The target is CorA, a magnesium transport protein from Gammaproteobacteria, represented here by a sequence that may cover just one domain. The site is a helical surface that mixes hydrophobic and acidic side chains, together with neighbouring strands and loops.

Here is the target: MINAFALEDARLVRIDESTEPLNTAIWLDLIEPTVEERETLQESLGQSLASFLELEDIEASARFFEDEDGLHLHSFFYCEDENDYADLASVAFTVRDGRLFTLRDRELPAFRLYRMRSRNQRLIECNSYELLLDLFETKIEQLADVIENVYADLEN

And here is the starting design, a minibinder of 93 residues: PSKEDKNVEKLIKIILALYDTLDIFQQMMASDLINSIFNKIVKIKNKVKELIEPVKDHPEVKILEDMFDELDKKADEVGEKLKKEEEERKRKN

Backbone model:
């Protein structure tokens, strides 16, 4: 699945591929993208994404680096499985040519929270590094909500 | 598994996710990108510090204390470097 977002009046707006080209997006959020989705995206951007799409297969030891293709990192995002067990999901990030790419294998509370907030938020710098850090700030806010419930239970 | 065991596992996972974020920020502060993102990194770091304050004495949180000390030192060093670079640019212009 590909979730594409462009800036309209300094706000993130989800774009539909049927109405707007994917190469206008400032954020491309990929959840287990199919071979066809990967090919369509690379054609629309006019660039290879092979190095980014392979980040999901790289061990955590390559968690942060910068190269000719941009800034690349992995980060663990908190989630809970269907049995209420805590889990950490790895998300791959690439910032390249003013675009943020995110690659993940599941829906994540912090991403859902950020998408809801972004509807009523104007970006200040209107760039992909601001988006990256807004996602990390939202990660912290999601963790704050979870930890408050854990503290309450641990006290009694 | 008990409710208490699940909550301990949640706390451990939350601490690991916070450690992960602080580790990424430490590496970002060493990168060439720092000038454009420094203030936002410091803001988020301070939010993490506030988040753990109520439970700073809890054993599971102790892992983060050394990271905060190291990150605060790096933030001070980077902040001083950015001030010196800005002053040099102004003198040359």
């Amino acid at each position: 699945m590909i979730n594409a977002f462009a800036l309209e009046d300094a706000r993130l707006v989800r774009i539909d591929e049927s109405t707007e080209p994917l190469n206008t997006a400032i954020w491309l959020d990929l959840i287990e993208p199919t071979v066809e989705e990967r090919e369509t995206l690379q054609e629309s951007l006019g660039q290879s994404l092979a190095s980014f799409l392979e980040l999901e297969d790289i061990e955590a030891s390559a968690r942060f680096f910068e190269d000719e293709d941009g800034l690349h990192l992995h980060s663990f995002f908190y989630c809970e499985d269907e049995n209420d067990y805590a889990d950490l999901a790895s998300v791959a990030f690439t910032v390249r040519d003013g675009r943020l790419f995110t690659l993940r294998d599941r829906e994540l509370p912090a991403f859902r929270l950020y998408r809801m907030r972004s509807r009523n938020q104007r970006l200040i710098e209107c760039n992909s590094y601001e988006l990256l850090l807004d996602l990390f700030e939202t990660k912290i806010e999601q963790l704050a909500d979870v930890i408050e419930n854990v503290y309450a239970d641990l006290e009694n | 598994p008990s409710k208490e065991d699940k909550n301990v596992e949640k706390l451990i996972k939350i601490i690991l996710a916070l450690y992960d974020t602080l580790d990424i920020f430490q590496q970002m502060m060493a990168s060439d990108l720092i000038n454009s993102i420094f203030n936002k990194i410091v803001k988020i770091k301070n939010k993490v510090k506030e988040l753990i304050e109520p439970v700073k004495d809890h054993p599971e949180v102790k892992i983060l204390e050394d990271m905060f000390d190291e990150l605060d030192k790096k933030a001070d060093e980077v902040g001083e470097k950015l001030k010196k670079e800005e002053e040099e640019r102004k003198r040359k212009n």

The binder meets the site with two helices. In the first, I14, L18, I24 and F25 lie against hydrophobic target residues, including F136, L143 and I147, while D20 forms salt bridges with the target's R63 and K139. The second runs along the target's helical surface with a mixture of aliphatic side chains and lysines.

All the structures and changes in binding we will discuss come from computation, with nothing measured. Each mutant is compared with its parent, meaning the best design so far.

We begin with K10→G, in the binder's first helix, and predicted affinity is about the same. The lysine makes salt bridges with the target's E80 and D84 and rests against A86 and V150, whereas glycine only grazes Y78 and A86. The binder's K6 also loses its hydrogen bond to the backbone of target N83. These polar contacts may be worth little, perhaps because water competes for them. We keep the lysine.

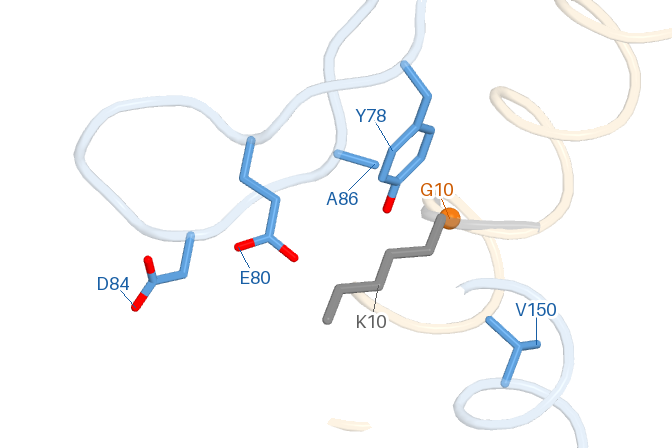
K10→G near target Y78, E80, D84, A86 and V150, with the old residue gray, the new one orange and the target's residues blue. Each close-up shows one of several predicted models, with close polar atoms joined by dashes; some don't hold up in repeat predictions, and the text doesn't count them.

Next is S36→R, in the second helix, which comes out far ahead in the prediction. Serine has no lasting contact with the target, while the longer, positively charged arginine reaches E137 and forms a salt bridge. The binder's L11 loses contact with target I147.

The second helix also sits differently now. The binder's I37 moves from target L133 to E137, its I41 from L133 to I140, and its I44 from L133 and E137 to A144. The gain may therefore reflect both the charge pair and the new placement. This mutant becomes the parent.

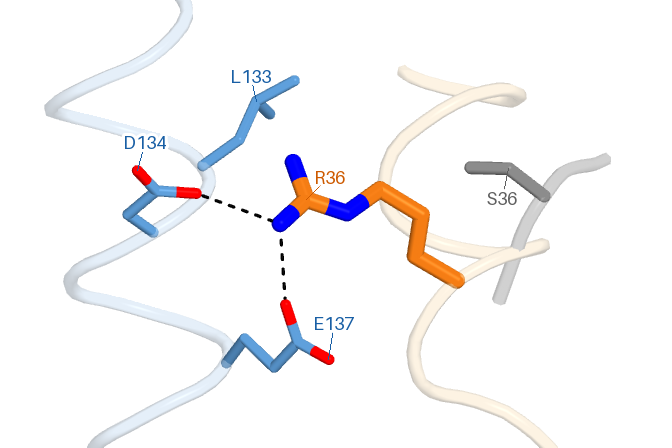
S36→R with target L133, D134 and E137, the old binder superimposed on the new pose.

One residue along, I37→K brings a large predicted loss. The isoleucine lies against the target's E137. Lysine instead pairs with E125 and touches Y129, E130 and L133, and new contacts appear elsewhere, including binder L11 with target I147. The change of partners suggests that a charge here pulls the helix out of its favored position, which the added contacts cannot make up for. Isoleucine stays.

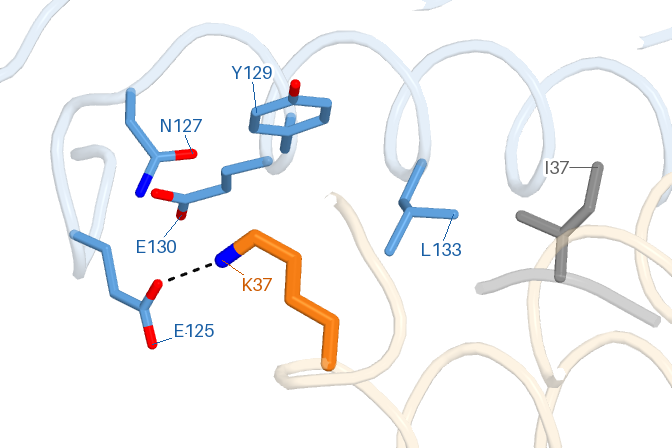
I37→K with target E125, N127, Y129, E130 and L133, the old binder superimposed on the new pose.

With L18→V, in the first helix, the modelled interface neither improves nor deteriorates. Leucine rests on the target's L143, which the shorter valine hardly reaches. Meanwhile the binder's K43 and L51 pick up contacts with target E137 and I140, respectively, possibly offsetting the lost packing. The parent is unchanged.

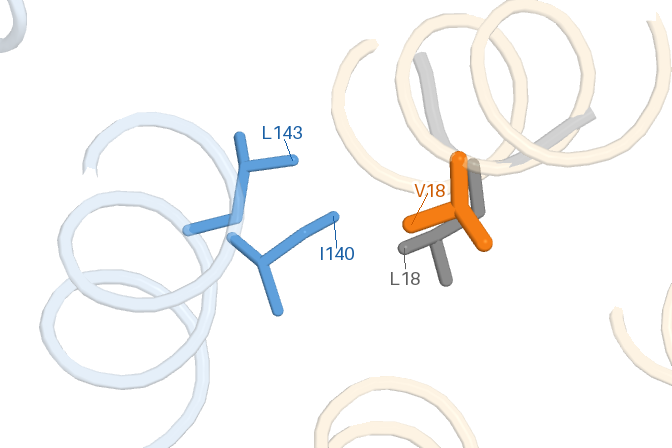
L18→V beside target I140 and L143.

Toward the end of the second helix, L51→I comes out level in the prediction. Both isomers sit against the target's I147, V150 and Y151, and isoleucine also reaches L154. This hydrophobic patch seems to accept either branching pattern, and we continue with leucine.

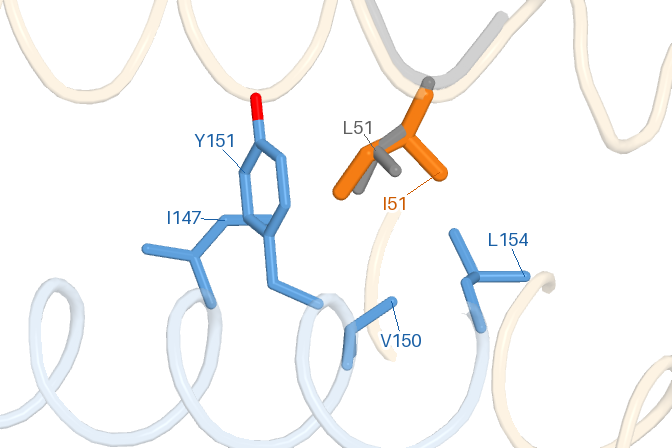
L51→I among target I147, V150, Y151 and L154.

In the middle of that helix, I44→K is computed to be strongly unfavorable. Isoleucine covers the target's small, nonpolar A144. Lysine lies instead against L133 and E137, with salt bridges to D134 and E137, close to where position 44 sat in the starting design. A likely reading is that a charge suits the surface around A144 poorly, so the helix slips toward acidic partners. New salt bridges can thus accompany a poorer overall fit. We retain I44.

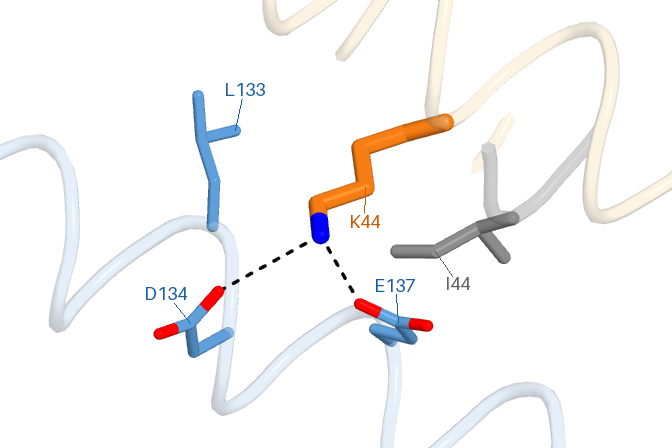
I44→K with target L133, D134 and E137, the old binder overlaid on the new pose.

I41→M, also in the second helix, leaves predicted affinity essentially unchanged. Branched isoleucine and flexible methionine both contact the target's I140, so either hydrophobic shape appears to serve. The mutation is not carried forward.

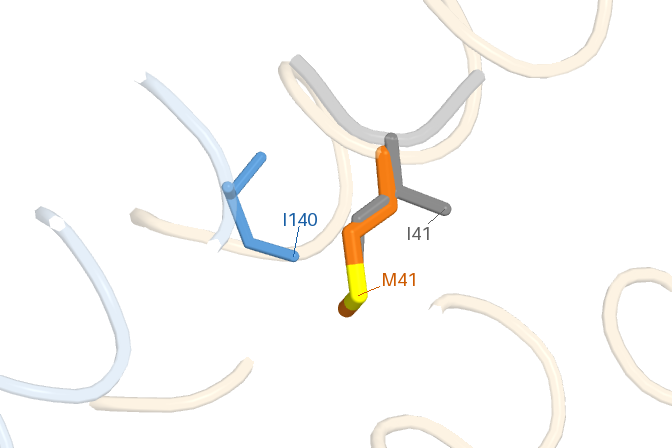
I41→M next to target I140.

Now we move to the loop between the binder's two contact helices, where M29→P gives a higher predicted affinity. Neither residue keeps up any contact with the target, so direct contacts do not explain the result. Proline restricts the backbone and might steady the loop in a shape that positions the helices well, though that is an inference. This mutant, carrying both R36 and P29, is our new parent.

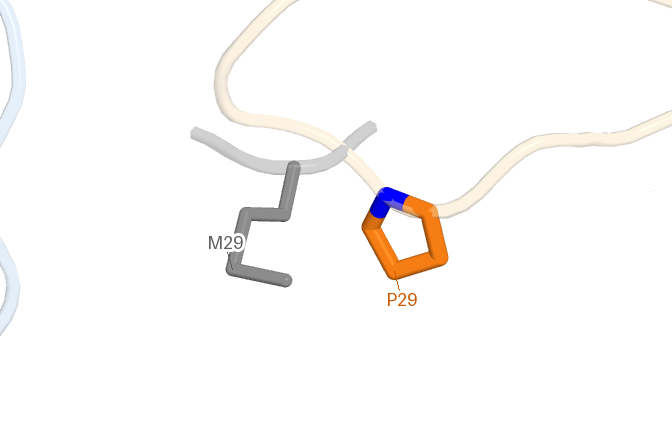
M29→P, the old binder overlaid on the new pose, with no target residue near enough to draw.

Back in the first helix, I14→M is computed to be neutral. Methionine keeps the isoleucine's contacts with target V146 and I147 and adds Y78 and L143, while binder K10 gains a salt bridge to target E80. In exchange, the binder's A17 and I44 lose their packing against L143 and I140, and its K47 loses a salt bridge to E148. The changes plausibly cancel, and the parent stands.

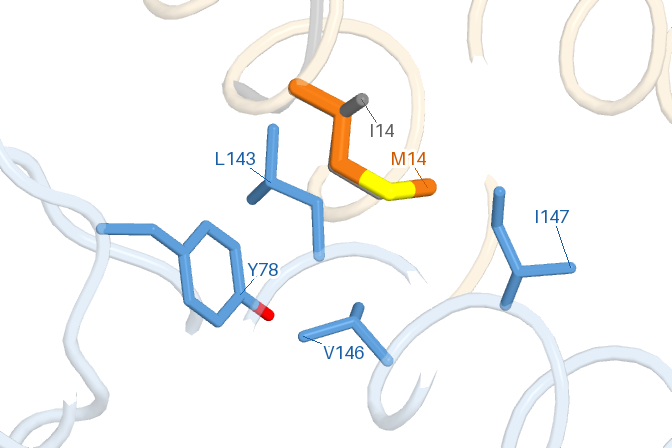
I14→M among target Y78, L143, V146 and I147.

For M28→F, in the connecting loop, there is no clear predicted gain or loss. Methionine touches the target's F64 and Y129, and the aromatic ring extends that reach to L71, L132 and L133. There seems to be room for a larger hydrophobic group, but no evident reward for supplying one. We keep methionine.

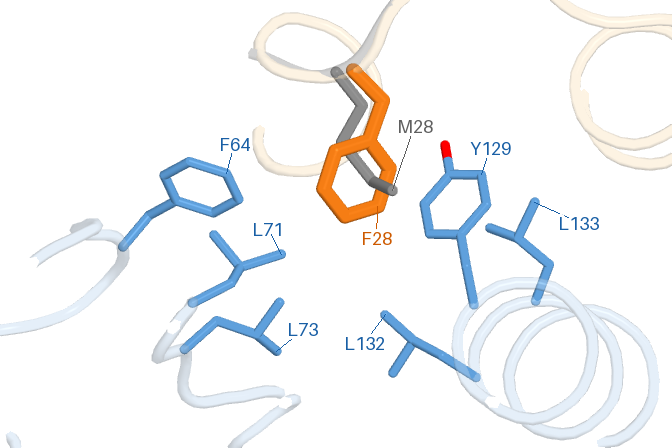
M28→F with target F64, L71, L73, Y129, L132 and L133.

Returning to position 36, R36→K finishes about even with the parent in the prediction. Lysine preserves the salt bridge to the target's E137 and also lies against that residue. Taken with the earlier serine, this suggests that a long, positive side chain matters more than arginine's particular geometry. Arginine remains.

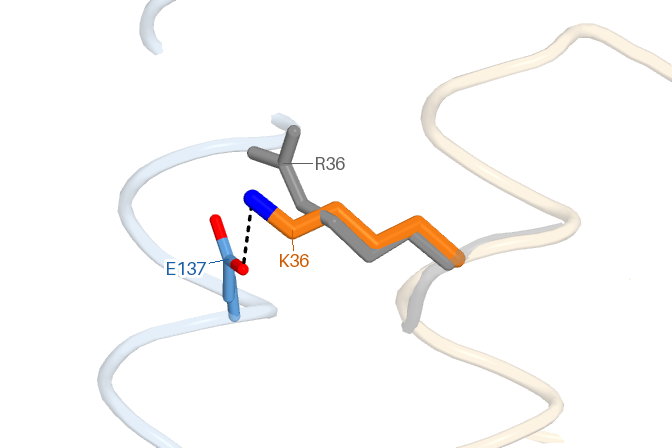
R36→K beside target E137.

Early in the first helix, K6→A makes little difference to predicted affinity. Lysine leans on the target's Y85, and alanine has no persistent partner. That peripheral contact looks dispensable, although K6 stays in the parent.

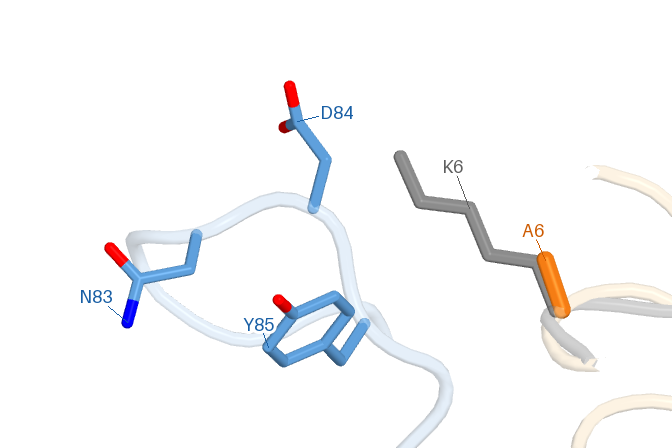
K6→A near target N83, D84 and Y85.

At the binder's amino terminus, P1→V is computed to be neither favorable nor unfavorable. Proline and valine each offer a small nonpolar surface to the target's Y85, which may be why they are interchangeable here. We continue with proline.

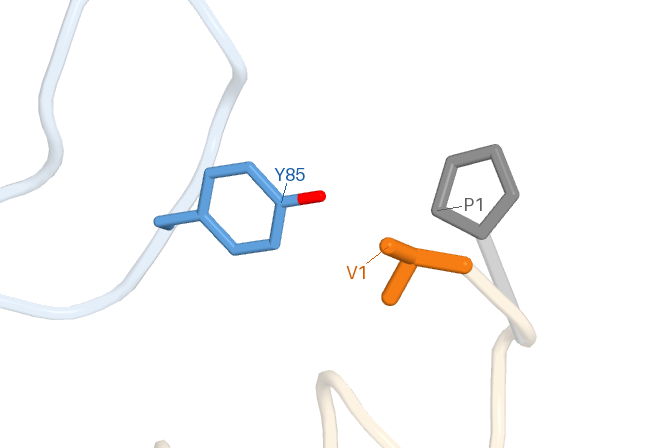
P1→V next to target Y85.

With K40→F, in the second helix, the modelled interface holds steady. Lysine forms salt bridges with the target's E137 and E141, and phenylalanine trades them for packing against I140, E141 and A144. Further along, binder V48 gains contact with target I147, and binder K47 loses contact with Y151. Nonpolar packing apparently compensates for the charge pairs. The parent keeps its lysine.

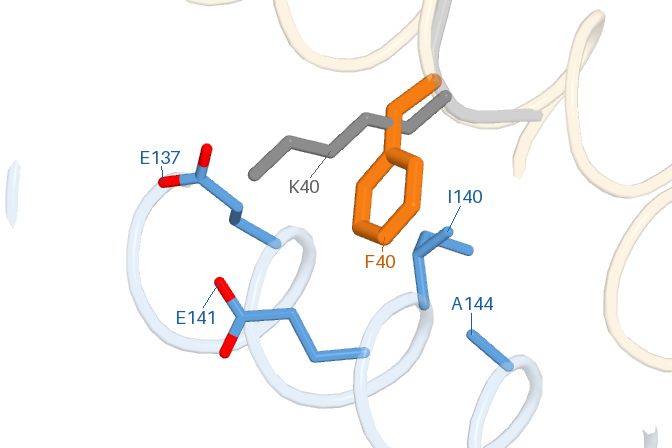
K40→F among target E137, I140, E141 and A144.

Near the start of the same helix, I34→V ties with the parent in the prediction. Valine is a carbon shorter but still reaches the target's L133, and the binder's F25 and V48 gain contacts with L133 and I147, respectively. The extra carbon seems to matter little, and the mutation is set aside.

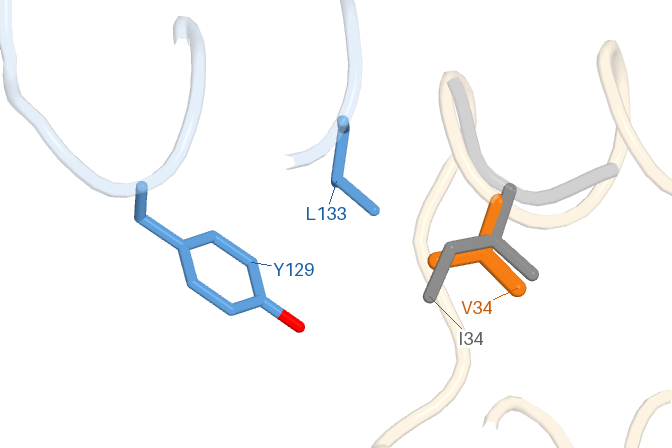
I34→V beside target Y129 and L133.

At position 40 again, K40→R leaves predicted affinity about where it was. Arginine reproduces the lysine's salt bridges to target E137 and E141 and adds packing against E141. Since lysine, arginine and phenylalanine fare alike, this position seems able to use either the acidic groups or the nonpolar surface beside them. K40 is retained.

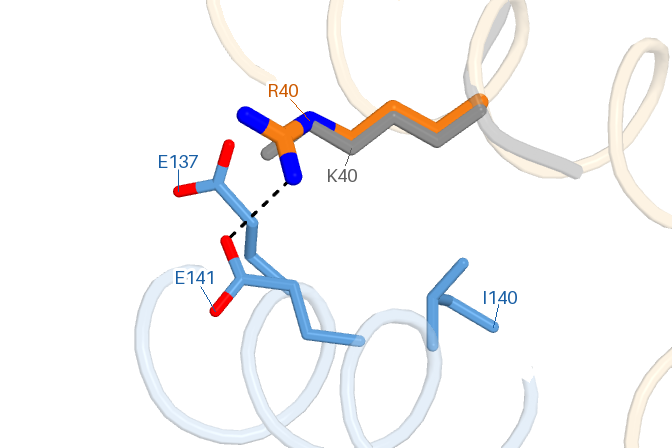
K40→R with target E137, I140 and E141.

K13→Y, in the first helix, produces no appreciable predicted change. Both side chains lie across Y78, A86, D87 and L88 on the target's strands, suggesting that the lysine's hydrocarbon stem already does what a ring would do. Nearby, binder K10 gains a salt bridge to target E80 and loses contact with V146. The parent stays as it is.

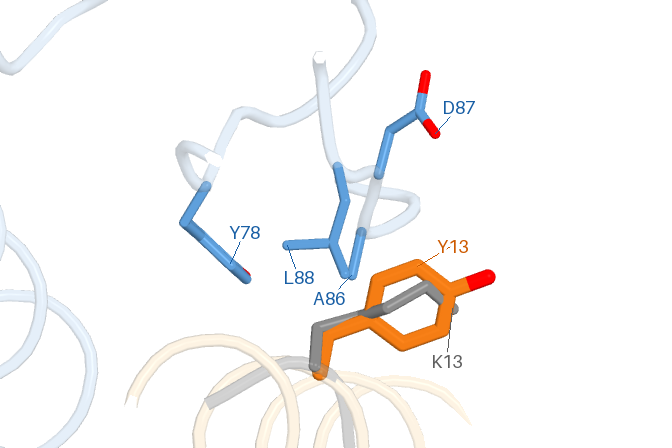
K13→Y against target Y78, A86, D87 and L88.

The best design overall is therefore S36→R/M29→P, which comes out far ahead of the start in the prediction and has a confidently modelled interface.

Here is its sequence: PSKEDKNVEKLIKIILALYDTLDIFQQMPASDLINRIFNKIVKIKNKVKELIEPVKDHPEVKILEDMFDELDKKADEVGEKLKKEEEERKRKN

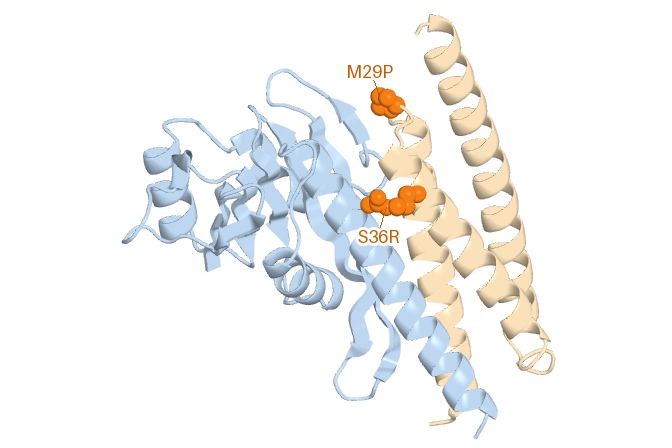
The final complex, with the target pale blue, the binder pale orange and the side chains from S36→R/M29→P as orange spheres.

So what does this target want from a binder? The predictions favor a long, positive side chain at binder position 36, arginine or lysine, within reach of the target's E137. They favor proline at loop position 29, probably for its effect on the backbone. They also favor keeping hydrophobic isoleucines at 37 and 44, facing target L133 and E137 in the first case and I140 and A144 in the second. Binder positions 34, 41 and 51 complete that nonpolar face, and each accepts a similar hydrophobic replacement.

On the first helix and its loop, binder positions 14, 18 and 28 likewise tolerate a change of hydrophobic shape. The binder's D20 pairs with target R63 and K139, its T21 hydrogen-bonds to K139, and its I24 and F25 cover F136. Those contacts appear in both the starting and final models, but the residues are never mutated, so their importance is inferred from structure alone. Binder positions 1, 6, 10, 13 and 40 are indifferent to the replacements tried.

What the predictions advise against is lysine at 37 or 44, even though it finds acidic partners there. They favor a binder that keeps its hydrophobic face intact and reaches the target's glutamates with positive charges placed alongside it.